Designing an antibody against a DUF1499 protein

How does an antibody grip loops that mix bulky tryptophans with charged side chains and polar backbone? Greasy rings prefer cover, while polar groups need partners once they leave water. That is the problem posed by this site on a DUF1499 domain-containing protein from Agrococcus. Every structure and binding verdict here is computed, not measured.

The target: MPASRTRVLEFPVDVNTALEASRHAVAAVIEGTPRVNGRTVTGSVRTSWASWGENLTLTVSDVANGSRITVRSASKMPTQFLDWGKHRKNLNRLQHELETAAHAHAAVIDPG

The starting antibody Fv: VH: QVQLQESGPGLVKPSETLSLTCTVSGSSVSGTMSHWVRQPPGKGLEGLGVIDSEQNAMYNSALMSRVTISKDNSKSQVSLKMSSLTAADTAVYYCARWDDEKERLVWGQGTTVTVSS VL: DIQMTQSPSSLSASLGDRVTISCSASQGDYDDFNWYQQKPDGTVKLLIYYASKLQSGVPSRFSGSGSGTDYTLTISSLQPEDIATYYCQQMGSFSFTFGGGTKLEIK

Here is the predicted structure of the unmutated complex.
């Protein structure tokens, strides 16, 4: 399995608001158009001087008094088995964009 | 701060194999990709390939039959080998790397390689 | 293999002019599109990444635009220190391809 990191966040907003925040956050990080399928938002961070690129997956679910967003960053290079810091950077950027778009702070359930 | 230094023979003969080394210092040597780029005299930049800390590598398709990039993590070194040299391989050869702390691209000074009889 | 066609190959412009350099890719499936400046002393600096994002420390007179196969670099008001060769570069499908360069001179 290629390297990945997963952060679990909870927001005091409904699922539809969380889903739209997720669409915004992924669009901001990939600087392009995310793909939405149900309650899952995906996007591709492009190859750069820093990395082979990553696949981002945000999955939204209901919880009591809000919503949960599971935020995953996974290496596109199949034989990259270690995180060298880019996944954490992606998760930090996504959390920032989510909080901005949702107008709320996340409770970090699992920092990843 | 990341610092890069290329080293190599300077002058090589046609048909021989070029061996260059890029030594990385000044920051963590893990978790980044190292690139090789060259510039023939009076011409543009040409990417040669890239290697990550786990030896995954991609090469310029026009050169891939002659180019091998490897990494020695114990010495913080990245190597370039290019076989079957011709005069067209005369160039300044650079290594380059992204500096995550400064969020910028860092290039080595470059090393001049002349392929001549 | 992706071919990058950069135009013009050389350009002469006056101080204060708006300068535009074009780059076309042979295919439109690109992950990232960058612009670089190479000074006469050989020093190479990243100016623009993701087609339009200004690298930290780069003057705001530089801007990039484009999508698909066609991209441009613009210098809104040419300065003496902008004498350089400019390169576009595409990163996609684990490939790193540079354009042929545009040599910019001030007249």

Numbering runs sequentially along each chain. Binder residues carry VH or VL; all others belong to the target. Each step alters the parent sequence, the best design so far, and its swaps stay only if they improve on it.

VH D100 grazes target K89, and VH L105 rests on W49. Is complex formation favoured or disfavoured by VH D100K with VH L105F?

Prediction: Disfavoured. No reliable pose emerges. Lysine may repel K89, or phenylalanine may crowd W49.

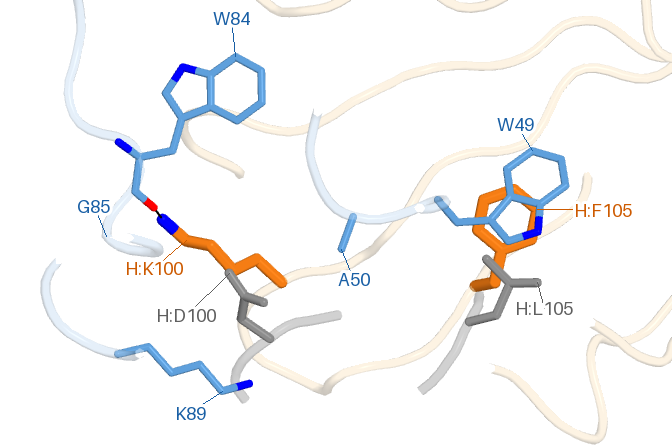
VH D100K and L105F near target W49 and K89, with old side chains gray, new ones orange and target residues blue. In every panel, a dashed line is a polar contact in that particular model; the text goes by what most predictions agree on, which may be fewer bonds.

VH G31 skims target W84, while VH M58 lies against W52. Any binding penalty from VH G31I and VH M58F?

Prediction: None, and no bonus either. Isoleucine still hardly reaches W84. Phenylalanine keeps W52 and adds M77, suggesting room for another hydrophobic shape.

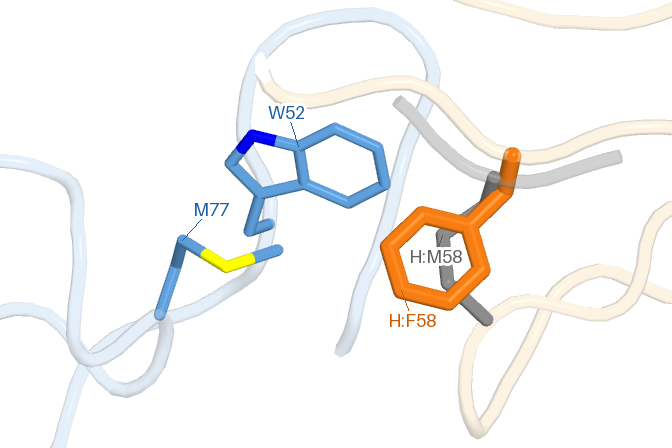
VH M58F beside target W52 and M77.

VH D52 hydrogen-bonds to target W52, VH E54 to the backbone of F81 and L82, and VH W98 covers W49 and A50. Could VH D52N, VH E54K and VH W98V weaken the interaction?

Prediction: Yes, probably severely. The complex cannot be placed confidently. Lysine cannot accept hydrogen bonds as glutamate does, and valine may leave W49 exposed.

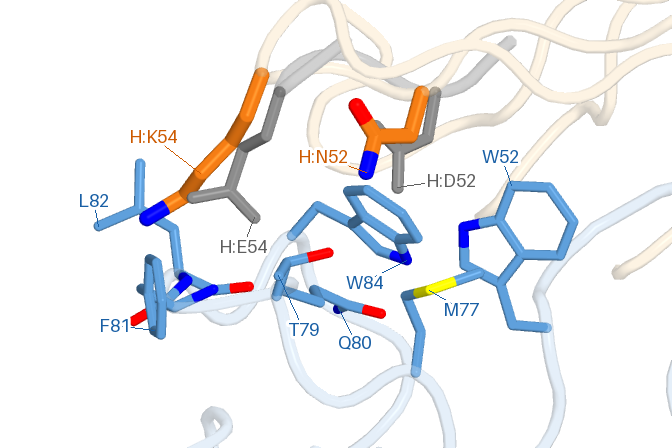
VH E54K and D52N, laid onto the parent's pose, near target W52, F81 and L82.

VH S53 only brushes target W84, and VL Y30 has no steady partner. Would VH S53N with VL Y30D be a step backward?

Prediction: No, a step forward, and both swaps stay. The new residues merely brush W84 and R46, respectively, while target E31 trades a salt bridge with VL K53 for a hydrogen bond and packing with VL Y49. An acid near R46 may help, but the contacts leave the gain largely unexplained.

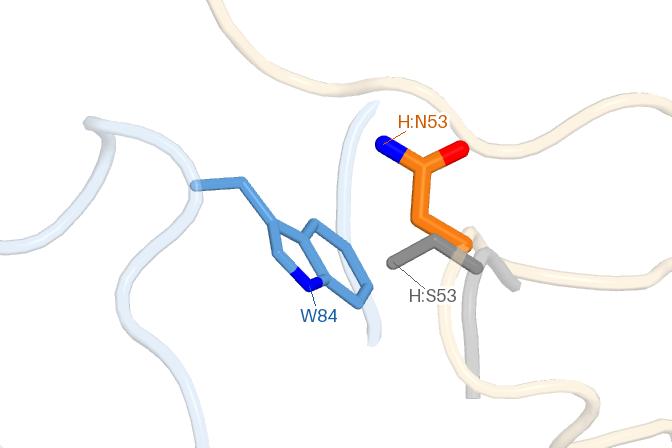
VH S53N beside target W84.

VH T32 hardly reaches target A50 and W84, while VL D32 forms a salt bridge with R46. Do VH T32L and VL D32N favour or disfavour the complex?

Prediction: They favour it and join the parent sequence. Leucine settles against W84, as do VH N53 and VH E54, replacing VH M33 and VH D52 there. Asparagine stays against R46 and hydrogen-bonds to the T47 backbone. Together, these changes seem to outweigh the lost salt bridge.

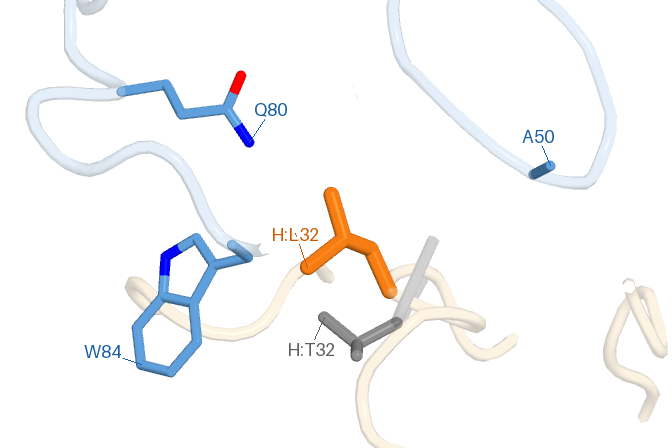
VH T32L near target A50, Q80 and W84.

VH N53 leans on target W84; VH N56 touches W52 and M77 and hydrogen-bonds to T79's side chain and backbone. Is there a binding penalty for VH N53Y and VH N56R?

Prediction: Yes, a penalty. Tyrosine shifts to L82 and D83, and VH L32 also loses W84. Arginine keeps M77 and the side-chain bond but loses W52 and the backbone bond. The larger residues may fit these loops poorly.

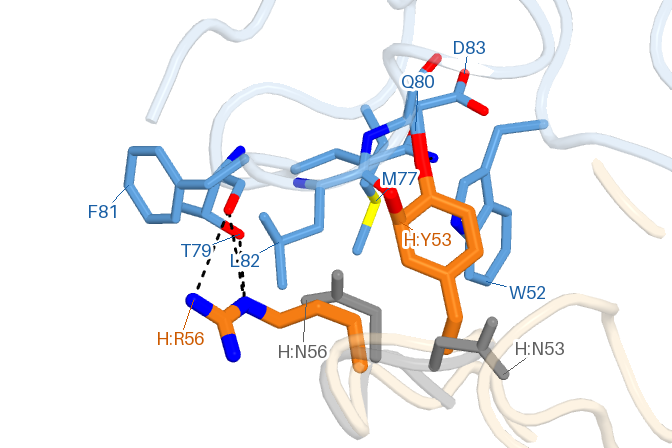
VH N56R and N53Y near target M77, T79, L82 and D83.

VH M33 lies along target A50, S51 and W52, and VH A96 meets W49. Could VH M33E and VH A96W weaken binding?

Prediction: Yes, likely by a lot. No dependable pose remains. Burying a charge, crowding W49 with another large ring, or both could be responsible.

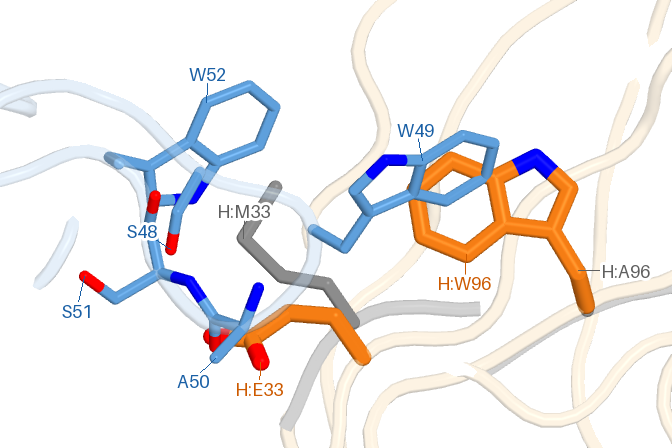
VH M33E and A96W, laid onto the parent's pose, near target W49 and W52.

VH D52 bonds to target W52, VL Y50 contacts E31 and R46, and VL F94 nestles among T47, W52, K76 and M77. Would VH D52S, VL Y50S and VL F94S set the binder back?

Prediction: Yes, binding worsens greatly. The arrangement becomes uncertain, plausibly because serines are too small to fill the vacated space.

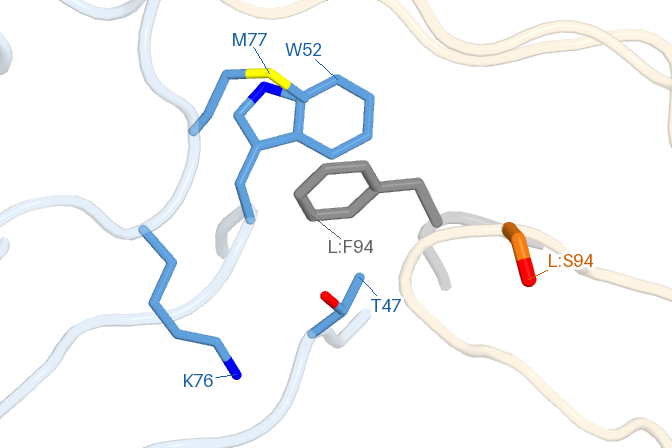
VL F94S with target T47, W52, K76 and M77.

VH M58 touches target W52, VL D30 pairs with R46, and VL M91 sits against S48 and W49. Is association favoured or disfavoured by VH M58L, VL D30G and VL M91G?

Prediction: Strongly disfavoured. Leucine retains W52, but both glycines scarcely reach the target. Their missing side chains and added flexibility are likely costs, although VL D29 takes over the salt bridge to R46.

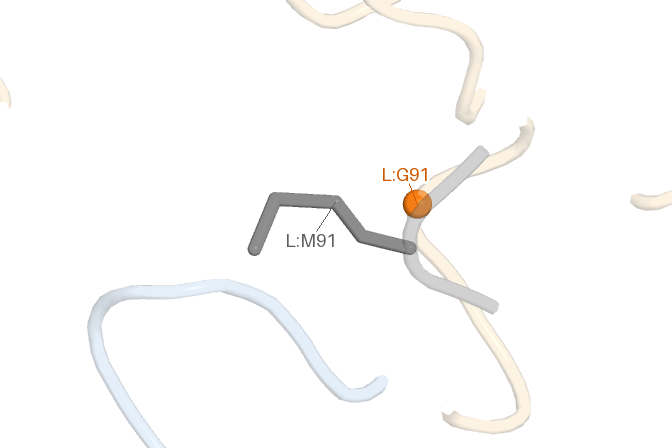
VL M91G, with the parent laid onto the new pose.

VH D52 holds target W52, while VH A96 and VL M91 both meet W49. Any binding cost from VH D52R, VH A96G and VL M91Y?

Prediction: Yes, a heavy one. There is no trustworthy pose to inspect. Arginine probably forfeits the bond to W52, glycine may leave a gap, and tyrosine may not fit.

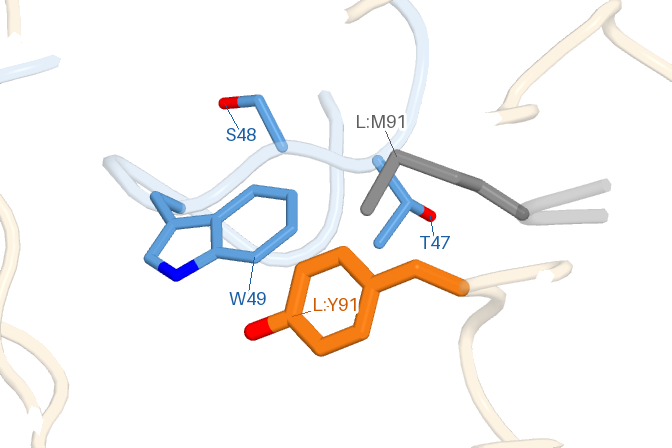
VL M91Y beside target T47, S48 and W49.

VH N56 hydrogen-bonds to target T79, and VL N34 just grazes W49. Could VH N56T with VL N34R loosen the interaction?

Prediction: Unlikely; it should stay similar. Threonine loses the backbone bond but keeps W52, M77 and the bond to T79's side chain, which may suffice. Arginine only skims T47, S48 and W49.

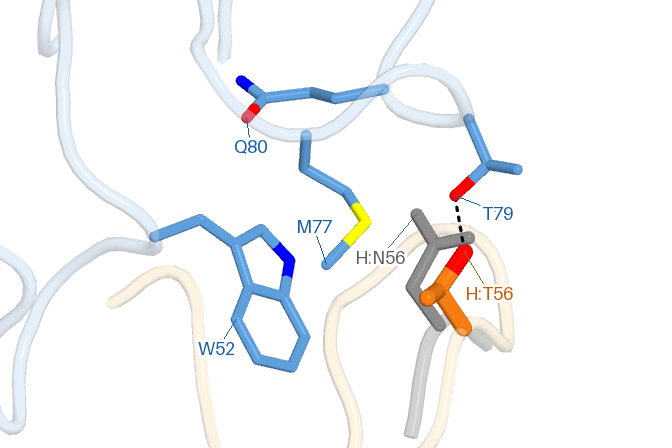
VH N56T near target W52, M77 and T79.

VH M33 and VH D52 both contact target W52, and VL D30 pairs with R46. Would VH M33D, VH D52N and VL D30G be a step backward?

Prediction: Yes, binding worsens sharply. No convincing pose is found. Putting charge into a packed spot while removing a salt bridge is a plausible cause.

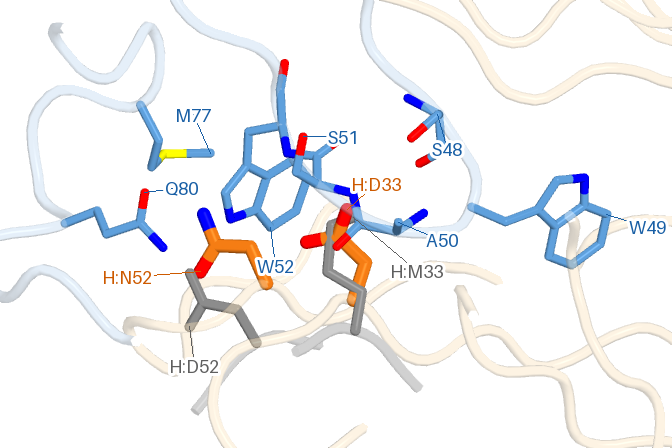
VH M33D and D52N, laid onto the parent's pose, near target A50, S51 and W52.

VH W98 covers target W49 and A50, VL D30 engages R46, and VL Y50 contacts E31 and R46. Is complex formation favoured or disfavoured by VH W98Y, VL D30E and VL Y50I?

Prediction: Favoured, and all three are kept. Tyrosine preserves the W49 and A50 contacts, and isoleucine keeps R46. Glutamate stays against R46 while hydrogen-bonding to S44 and forming a salt bridge with K76. Its extra reach may help, though no swap is tested alone.

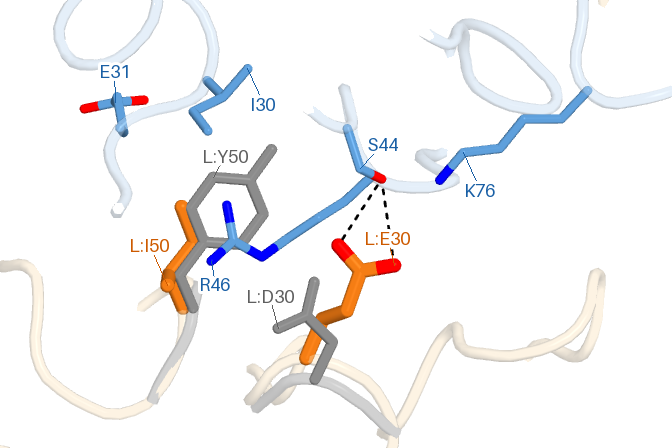
VL D30E and Y50I with target E31, S44, R46 and K76.

VH L32 rests on target W84, and VL N32 bonds to the T47 backbone. Any binding penalty from VH L32T and VL N32D?

Prediction: Yes, a large penalty. Threonine touches W84 and bonds to the A50 backbone. Aspartate regains its R46 salt bridge but drops T47, and VL E30 loses S44 and K76. Perhaps the neighbouring acids interfere with each other.

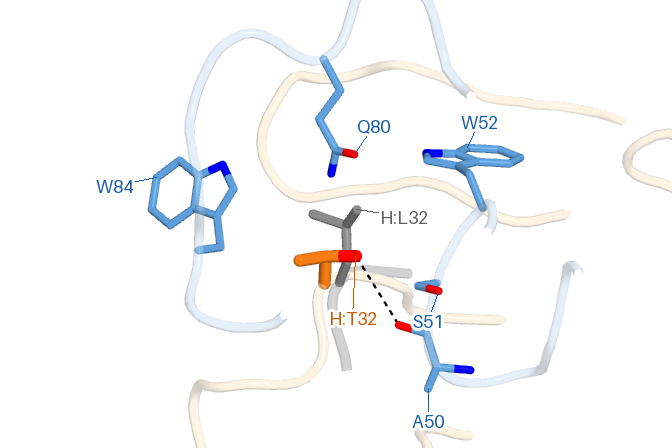
VH L32T near target A50 and W84.

VH G31 has no stable contact, VH D100 brushes target K89, and VL F94 touches W52, K76 and M77. Could VH G31L, VH D100P and VL F94Y weaken the interaction?

Prediction: Yes, it likely weakens greatly. Leucine and proline both reach W84, but VH N53 loses it, and tyrosine exchanges K76 and M77 for T47. Proline may distort its loop, or the added hydroxyl may displace the ring.

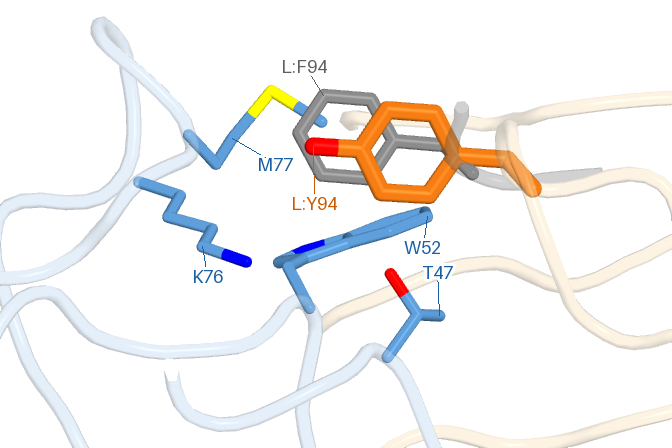
VL F94Y among target T47, W52, K76 and M77.

VH D52 hydrogen-bonds to target W52, and VH E54 to W84 and the F81 and L82 backbone. Would VH D52N with VH E54K move the binder backward?

Prediction: Yes, binding becomes much worse. Asparagine touches W52 and W84, lysine only W84, and those hydrogen bonds vanish, along with the ones from VH N56 to T79. This suggests that one or both acids anchor the binder by accepting hydrogen bonds.

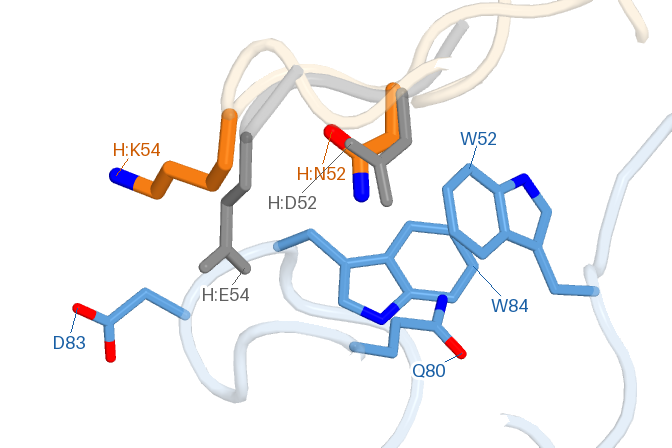
VH E54K and D52N near target W52 and W84, with the parent laid onto the new pose.

The best design carries VH T32L, S53N and W98Y with VL Y30E (by way of aspartate), D32N and Y50I. It has a confidently modelled interface and is predicted to bind far better than the start.

Its sequence: VH: QVQLQESGPGLVKPSETLSLTCTVSGSSVSGLMSHWVRQPPGKGLEGLGVIDNEQNAMYNSALMSRVTISKDNSKSQVSLKMSSLTAADTAVYYCARYDDEKERLVWGQGTTVTVSS VL: DIQMTQSPSSLSASLGDRVTISCSASQGDEDNFNWYQQKPDGTVKLLIYIASKLQSGVPSRFSGSGSGTDYTLTISSLQPEDIATYYCQQMGSFSFTFGGGTKLEIK

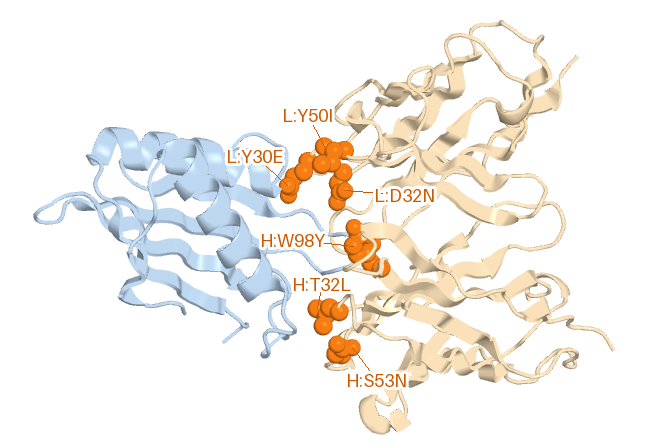
The final complex, target pale blue and binder pale orange, with side chains changed from the start as orange spheres.

So what does this target want? The predictions favour snug, largely nonpolar cover for its tryptophans: an aromatic at VH 98 and VH L105 for W49, VH M33, VL F94 and a hydrophobic VH 58 for W52, and VH L32 for W84. They also favour well-placed polar partners: VH H35 and VL Y36 at W49, acids at VH 52 and VH 54, a compact hydrogen-bonding residue at VH 56, glutamate at VL 30 and neutral asparagine at VL 32.

Because swaps come in groups, individual blame remains an inference. Still, the predictions argue against acids at VH 33, positive charge at VH 52 or VH 54, extra bulk against W49, and trimming contact residues to glycine or serine.